Student: The target is a crAss001_48 related protein from Vibrio, or possibly one domain of it: MRNEPDYLIRMEQEQEELQEKIQKLEAFAYHNSKFLTLPLVEQLHLSMQLGHMRAYASVLHARIIDKRIKLGGGCSKFDNDE

The starting binder is a nanobody, numbered sequentially along its chain: QVQLVESGGGLVQAGGSLRLSCAASGYISSIIRMGWFRQAPGKEREGVAAMWLDVGSTLYADSVKGRFTISRDKGKNTVYLQMDSLKPEDTATYYCAAIGQDRYGQWIHQWGQGTQVTVSS

The two are predicted to dock like this:
């Protein structure tokens, strides 16, 4: 069964979906010659979009890690009662 | 105020070679991508080759793959297009293009003025 709160499960799912979209856009922009068929302004916009998606993914990852530490760290020692 | 200056165009016989260069000048914080487009009379401008300057990845249009090579000078905002095995179909005005960020971090793009390549017979 689940050992994590629903909000954390949803955050993790969002991170996975975002990473998949990043990988697809990277493959297109860096390795697909069809990227060259786009107008230069569209190439610019996709480059900007990739940058923002990476920044979002970085922050979301940090938030997920912080939530896991607070859930696990508070319960991982025999310091005090729950 | 970034300026792109192309050079190296000219008239060449089919099967010959030309080397285009594009130098970026002016104030720019970073250039992320440089490339080449071309436009023949009566046709739309089309992408030919490009390089991501940060990672070194390159892309080529299918019509030029294996014949054209994009490269750069290390440490400079200058790219080259080596064009080998030229065909009459390669006749066009070739434009340099760049994508980068200005000193305020805003994304910008710029075109050069173009250089003519004419491939005869």
């Amino acid at each position: 069964m689940r050992n994590e709160p629903d909000y954390l499960i949803r955050m993790e799912q969002e991170q996975e979906e975002l990473q998949e979209k990043i990988q697809k856009l990277e493959a297109f922009a860096y390795h697909n010659s069809k990227f060259l068929t786009l107008p230069l302004v569209e190439q610019l916009h996709l480059s900007m979009q990739l940058g923002h998606m990476r920044a979002y993914a970085s922050v979301l990852h940090a938030r997920i890690i912080d939530k896991r530490i607070k859930l696990g760290g508070g319960c991982s020692k025999f310091d005090n009662d729950e | 105020q970034v300026q792109l200056v192309e050079s190296g165009g000219g008239l060449v016989q089919a099967g010959g070679s030309l080397r285009l260069s594009c130098a970026a000048s002016g104030y720019i914080s970073s250039i992320i991508r440089m490339g080449w487009f071309r436009q023949a009379p009566g046709k739309e401008r089309e992408g030919v080759a490009a390089m991501w300057l940060d990672v070194g990845s390159t892309l080529y249009a299918d019509s030029v793959k294996g014949r054209f090579t994009i490269s750069r000078d290390k440490g400079k905002n200058t790219v080259y297009l080596q064009m080998d095995s030229l065909k009459p179909e390669d006749t066009a005005t070739y434009y340099c293009a760049a994508i980068g960020q200005d000193r305020y971090g805003q994304w910008i793009h710029q075109w050069g003025q173009g250089t003519q390549v004419t491939v005869s017979s």

Where do they meet?

Tutor: At a mostly helical stretch of the target, between Ala29 and His52. The binder's CDR2 lies against the target's Ala29 to Leu36, and CDR3 against its Leu40 to Met48. Framework residues Phe37 and Trp111 also pack on target Leu40. All structures and outcomes here are computed, and no binding has been measured.

Student: Taking this nanobody as the parent, what does Leu59Gly/His109Val do?

Tutor: It ranks lower. In the parent, Leu59 of CDR2 nestles against target Tyr30, His31, Asn32, Phe35 and Leu36, while His109 of CDR3 rests on target Leu40 and Leu44. Glycine has no side chain to fill Leu59's place, a plausible cost, but the mutant has no reliable pose to confirm it.

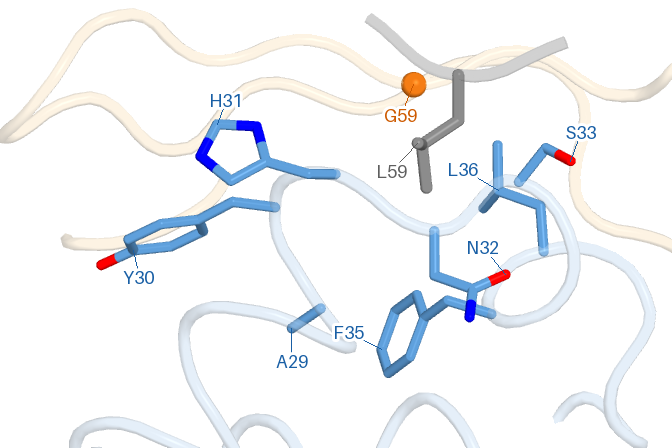
Leu59Gly near target Tyr30, Phe35 and Leu36, with the old side chain gray, the new one orange and target residues blue. Throughout, dashed lines are the polar contacts of just the one model drawn; the discussion ignores those that don't recur across predictions.

Student: And Arg33Lys/His109Leu?

Tutor: That is a predicted loss. Arg33 in CDR1 packs on target Phe35 and hydrogen-bonds to target Gln43. Lysine keeps the charge but lacks arginine's flat end. The mutant's placement is uncertain, and either mutation could be responsible.

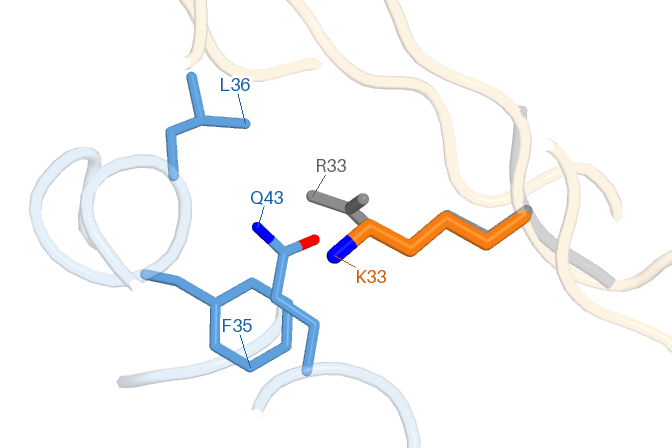
Arg33Lys laid onto the parent's pose, beside target Phe35, Leu36 and Gln43.

Student: What about Ser57Ala/Leu59Phe?

Tutor: It is predicted to bind much more weakly, with no dependable pose. Ser57 of CDR2 only grazes target Tyr30 and His31, so suspicion falls on the phenylalanine, whose rigid ring may not fit where leucine does.

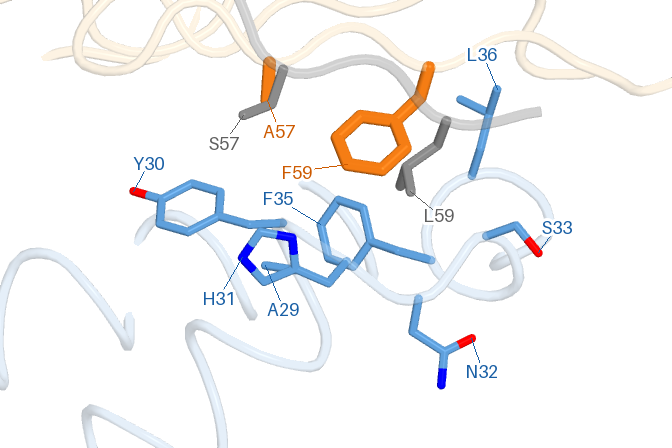
Ser57Ala/Leu59Phe near target Tyr30, His31 and Phe35.

Student: And Ala50Gly/Leu59Phe?

Tutor: It too ranks far lower and finds no clear pose. Ala50 of CDR2 merely brushes target Leu36. Two different partners with little contact give the same result, which points toward Leu59Phe.

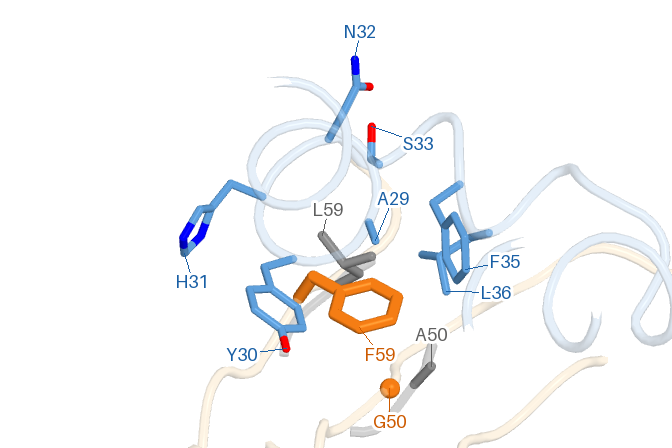
Ala50Gly/Leu59Phe near target Tyr30, Phe35 and Leu36.

Student: How does Trp52Tyr/Ser57Gly fare?

Tutor: It ranks about level, so the parent stays. In CDR2, Tyr52 keeps tryptophan's hydrogen bond to the backbone of target Ala29 and its packing on target Tyr30, but loses target Phe35. Gly57 makes no lasting contact. Possibly compensating, binder Gly47 gains a backbone-to-backbone hydrogen bond with target Leu36, and Leu59 reaches target Ser33.

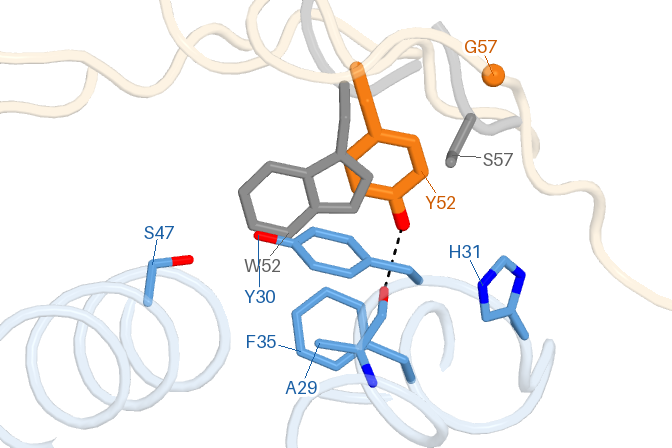
Trp52Tyr/Ser57Gly beside target Ala29, Tyr30, His31 and Phe35.

Student: What happens with Arg33Val/Leu59Phe?

Tutor: A large predicted loss, with the pose unresolved. Valine cannot form arginine's hydrogen bond to target Gln43, but the phenylalanine alone might account for the result.

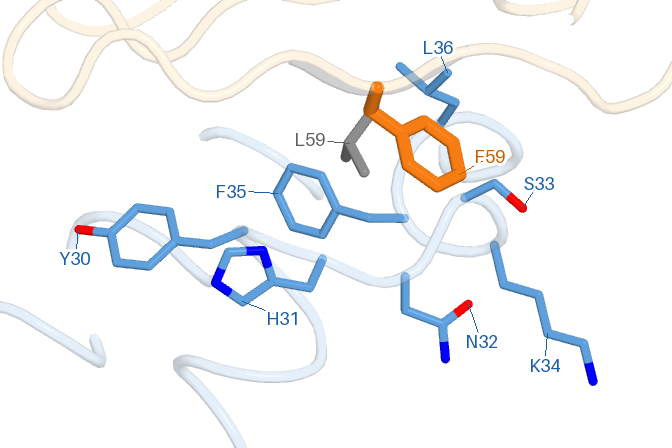
Leu59Phe laid onto the parent's pose, near target Tyr30, Phe35 and Leu36.

Student: And Arg33Lys/Leu59Trp?

Tutor: This is a far poorer predicted binder, again without a trustworthy pose. Tryptophan is bulkier still and may crowd the space between target Tyr30 and Leu36, though the lysine could contribute.

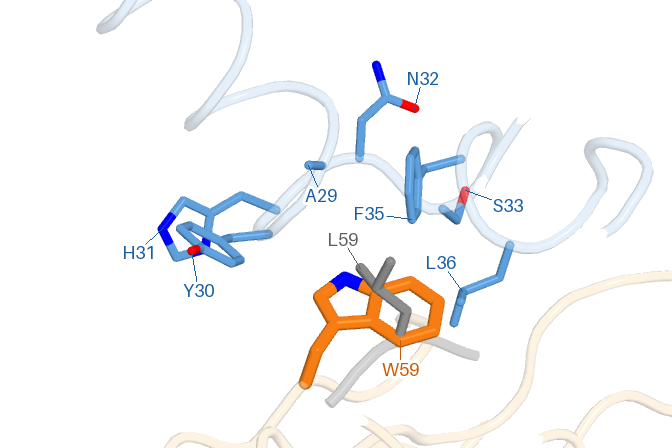
Leu59Trp near target Tyr30, Phe35 and Leu36.

Student: What does Ser57Val/Thr58Asp do?

Tutor: The ranking is essentially unchanged, and neither mutation is kept. Val57 packs on target Tyr30 and His31, while Asp58, like the threonine, only skims Tyr30. Binder Val55 gains packing on that tyrosine, Leu59 reaches target Ser33, and Gly47 bonds to the backbone of target Leu36. The contacts don't explain why these additions bring no benefit.

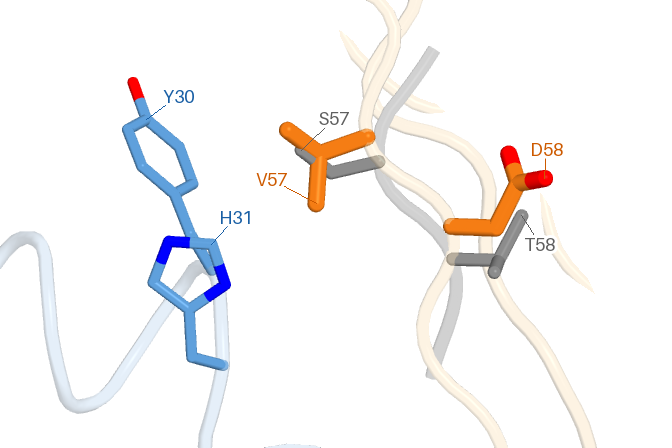
Ser57Val/Thr58Asp beside target Tyr30 and His31.

Student: How about Trp52Met/Ile99Ser?

Tutor: It is predicted to bind more weakly, and its pose is unclear. Methionine cannot make tryptophan's hydrogen bond to target Ala29. In CDR3, Ile99 packs on target Leu40, Gln43 and Leu44, a largely nonpolar surface that a small, polar serine would probably cover poorly.

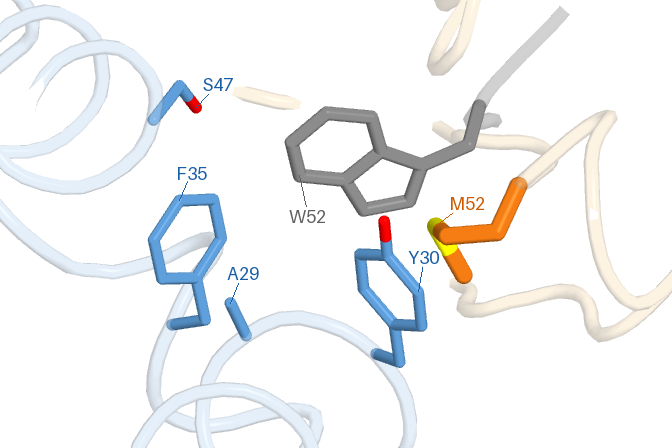
Trp52Met near target Ala29, Tyr30 and Phe35.

Student: And Leu59Thr/Ile99Val?

Tutor: That ranks lower, with no settled pose. Both side chains shrink, which may loosen the packing around target Phe35 and Leu44 at once.

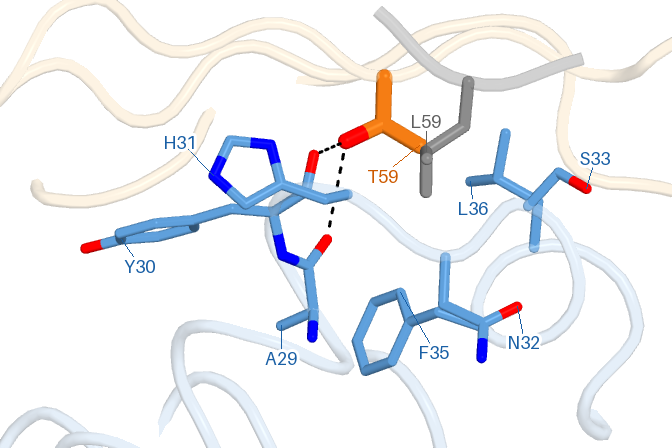
Leu59Thr near target Tyr30, Phe35 and Leu36.

Student: What about Trp52Ile/Ile108Tyr?

Tutor: It is a better predicted binder and becomes the parent. Ile52 retains packing on target Tyr30 but gives up Phe35 and the bond to Ala29. Binder Arg33 takes over that backbone bond, releasing target Gln43. Tyr108 in CDR3 only grazes target Leu44, as isoleucine did. These contacts don't account for the gain, though they suggest that tryptophan is replaceable.

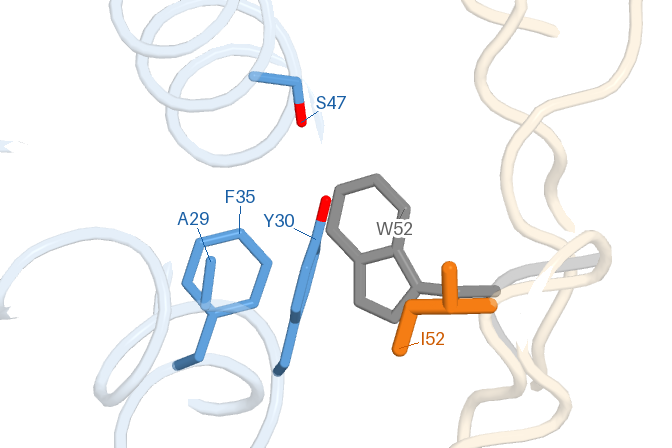
Trp52Ile near target Ala29, Tyr30 and Phe35.

Student: From there, what does Ser57Leu/His109Gly do?

Tutor: It gives a predicted gain, and both mutations carry forward. Leu57 packs on target Tyr30 and His31, and Leu59 adds target Ser33. Gly109 makes little of histidine's contact with target Leu40 and Leu44, so that packing seems dispensable. Leucine may cover the target's rings well, but valine touched them too without a gain, and glycine could be the one helping.

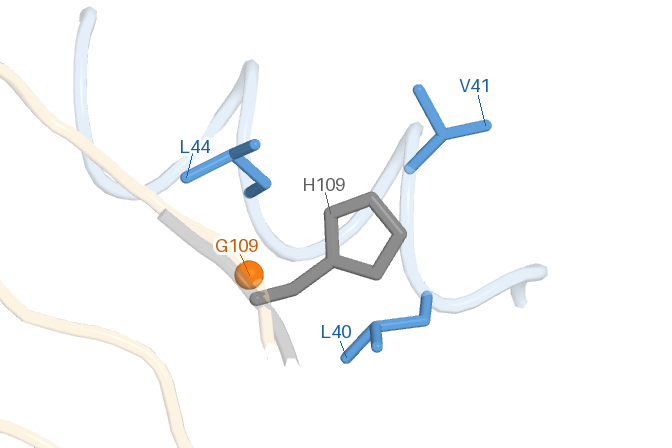
His109Gly beside target Leu40, Val41 and Leu44.

Student: And Ala97Ser/Ile99Tyr?

Tutor: It ranks far lower and cannot be placed reliably. Ala97 in CDR3 sits against target Leu40, with Ile99 alongside. A hydroxyl and a large ring probably suit that snug, nonpolar patch badly.

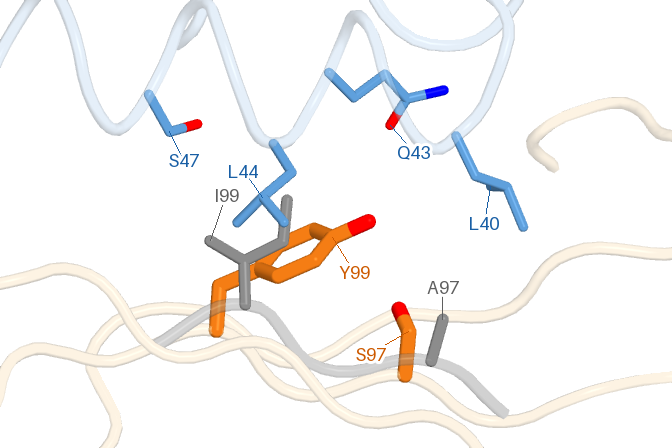
Ala97Ser/Ile99Tyr near target Leu40, Gln43 and Leu44.

Student: What about Arg33Tyr/Ile52Trp?

Tutor: It is predicted to bind more tightly, making it the new parent. Tyr33 packs on target Phe35 and Gln43 and hydrogen-bonds to Gln43. The restored Trp52 takes the bond to target Ala29 back from arginine and packs on Ala29, Tyr30 and Phe35. Leu59 trades target Ser33 for Phe35. The pair may work together, since both polar groups on the target now have partners.

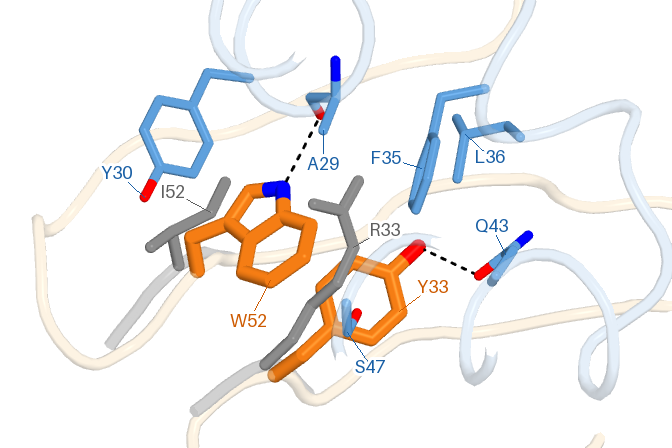
Arg33Tyr/Ile52Trp beside target Ala29, Tyr30, Phe35 and Gln43.

Student: How does Tyr33Lys/Tyr108Gly do?

Tutor: The predicted loss is large, and no clear pose emerges. Lysine removes the ring lying against target Phe35 and Gln43. Tyr108 has little target contact, but glycine there might make CDR3 too flexible beside Gly109.

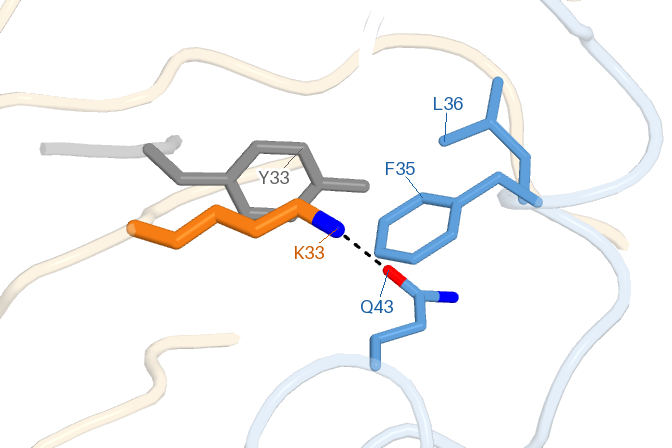
Tyr33Lys near target Phe35, Leu36 and Gln43.

Student: And Tyr33Arg/Ile99Asn?

Tutor: It is a much poorer predicted binder, with an uncertain pose. Arginine served in earlier parents, so the likelier problem is polar asparagine facing target Leu40 and Leu44, although losing tyrosine may add to it.

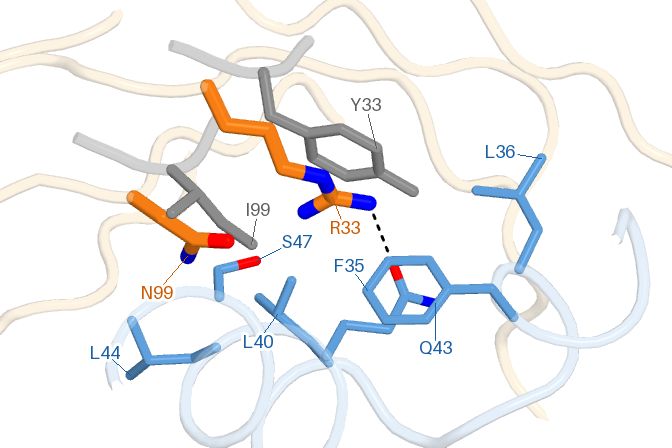
Tyr33Arg/Ile99Asn near target Phe35, Leu40, Gln43 and Leu44.

Student: What does Val55Pro/Tyr108Thr do?

Tutor: It ranks lower. Val55 in CDR2 packs on target Tyr30, whereas proline holds no consistent contact. Thr108 still brushes target Leu44, but neighboring Trp107 loses target Ser47. Either loop may have shifted unfavorably.

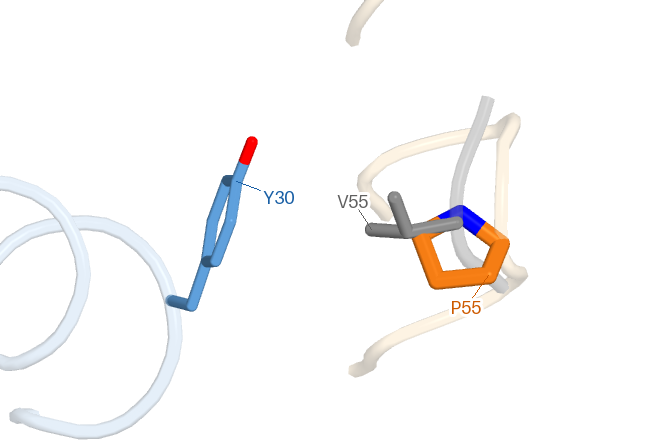
Val55Pro beside target Tyr30.

Student: And Tyr33Phe/Leu59Phe?

Tutor: It is predicted to bind far more weakly, without a credible pose. Phe33 lacks the hydroxyl for bonding to target Gln43, but every mutant with Phe59 ranks far lower, so the hydroxyl's worth remains unknown.

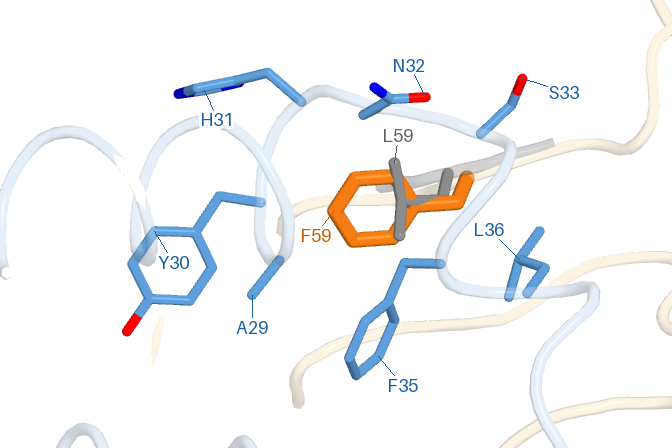
Leu59Phe near target Tyr30, His31, Phe35 and Leu36.

Student: Which design comes out best overall?

Tutor: The one carrying Arg33Tyr/Ser57Leu/Ile108Tyr/His109Gly, with Trp52 back in place. It ranks far higher than the start, though its predicted interface is only moderately confident. Its sequence is: QVQLVESGGGLVQAGGSLRLSCAASGYISSIIYMGWFRQAPGKEREGVAAMWLDVGLTLYADSVKGRFTISRDKGKNTVYLQMDSLKPEDTATYYCAAIGQDRYGQWYGQWGQGTQVTVSS

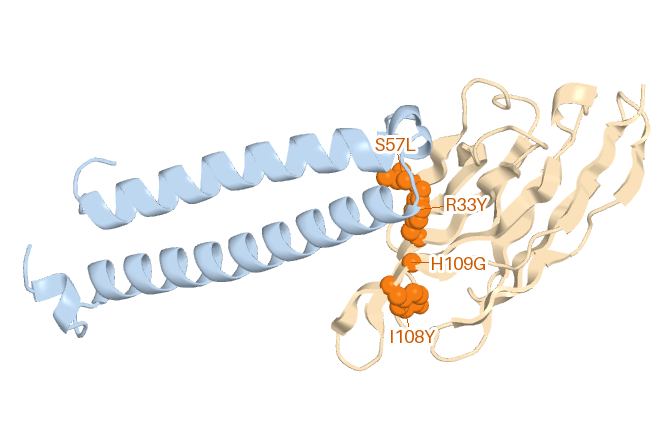
The final complex, with the target pale blue, the binder pale orange and side chains that differ from the start as orange spheres.

Student: So what does this target want from a binder?

Tutor: The predictions favor close nonpolar packing on two patches. Around target Tyr30 and Phe35, they favor binder Leu59, supported by Val55 and Leu57, with Tyr33 and Trp52 supplying rings and hydrogen bonds to target Gln43 and Ala29. Binder Asp62 adds a bond to target Ser33. On target Leu40 and Leu44, they favor a small Ala97 and a branched Ile99, flanked by Phe37 and Trp111, while Trp107 extends to target Ser47 and Met48. Tyr108 and Gly109 accompany gains despite little contact.

They argue against aromatic or smaller residues at binder position 59, and against polar, smaller or bulkier replacements at 99. Because the mutations come in pairs, each single preference remains an inference.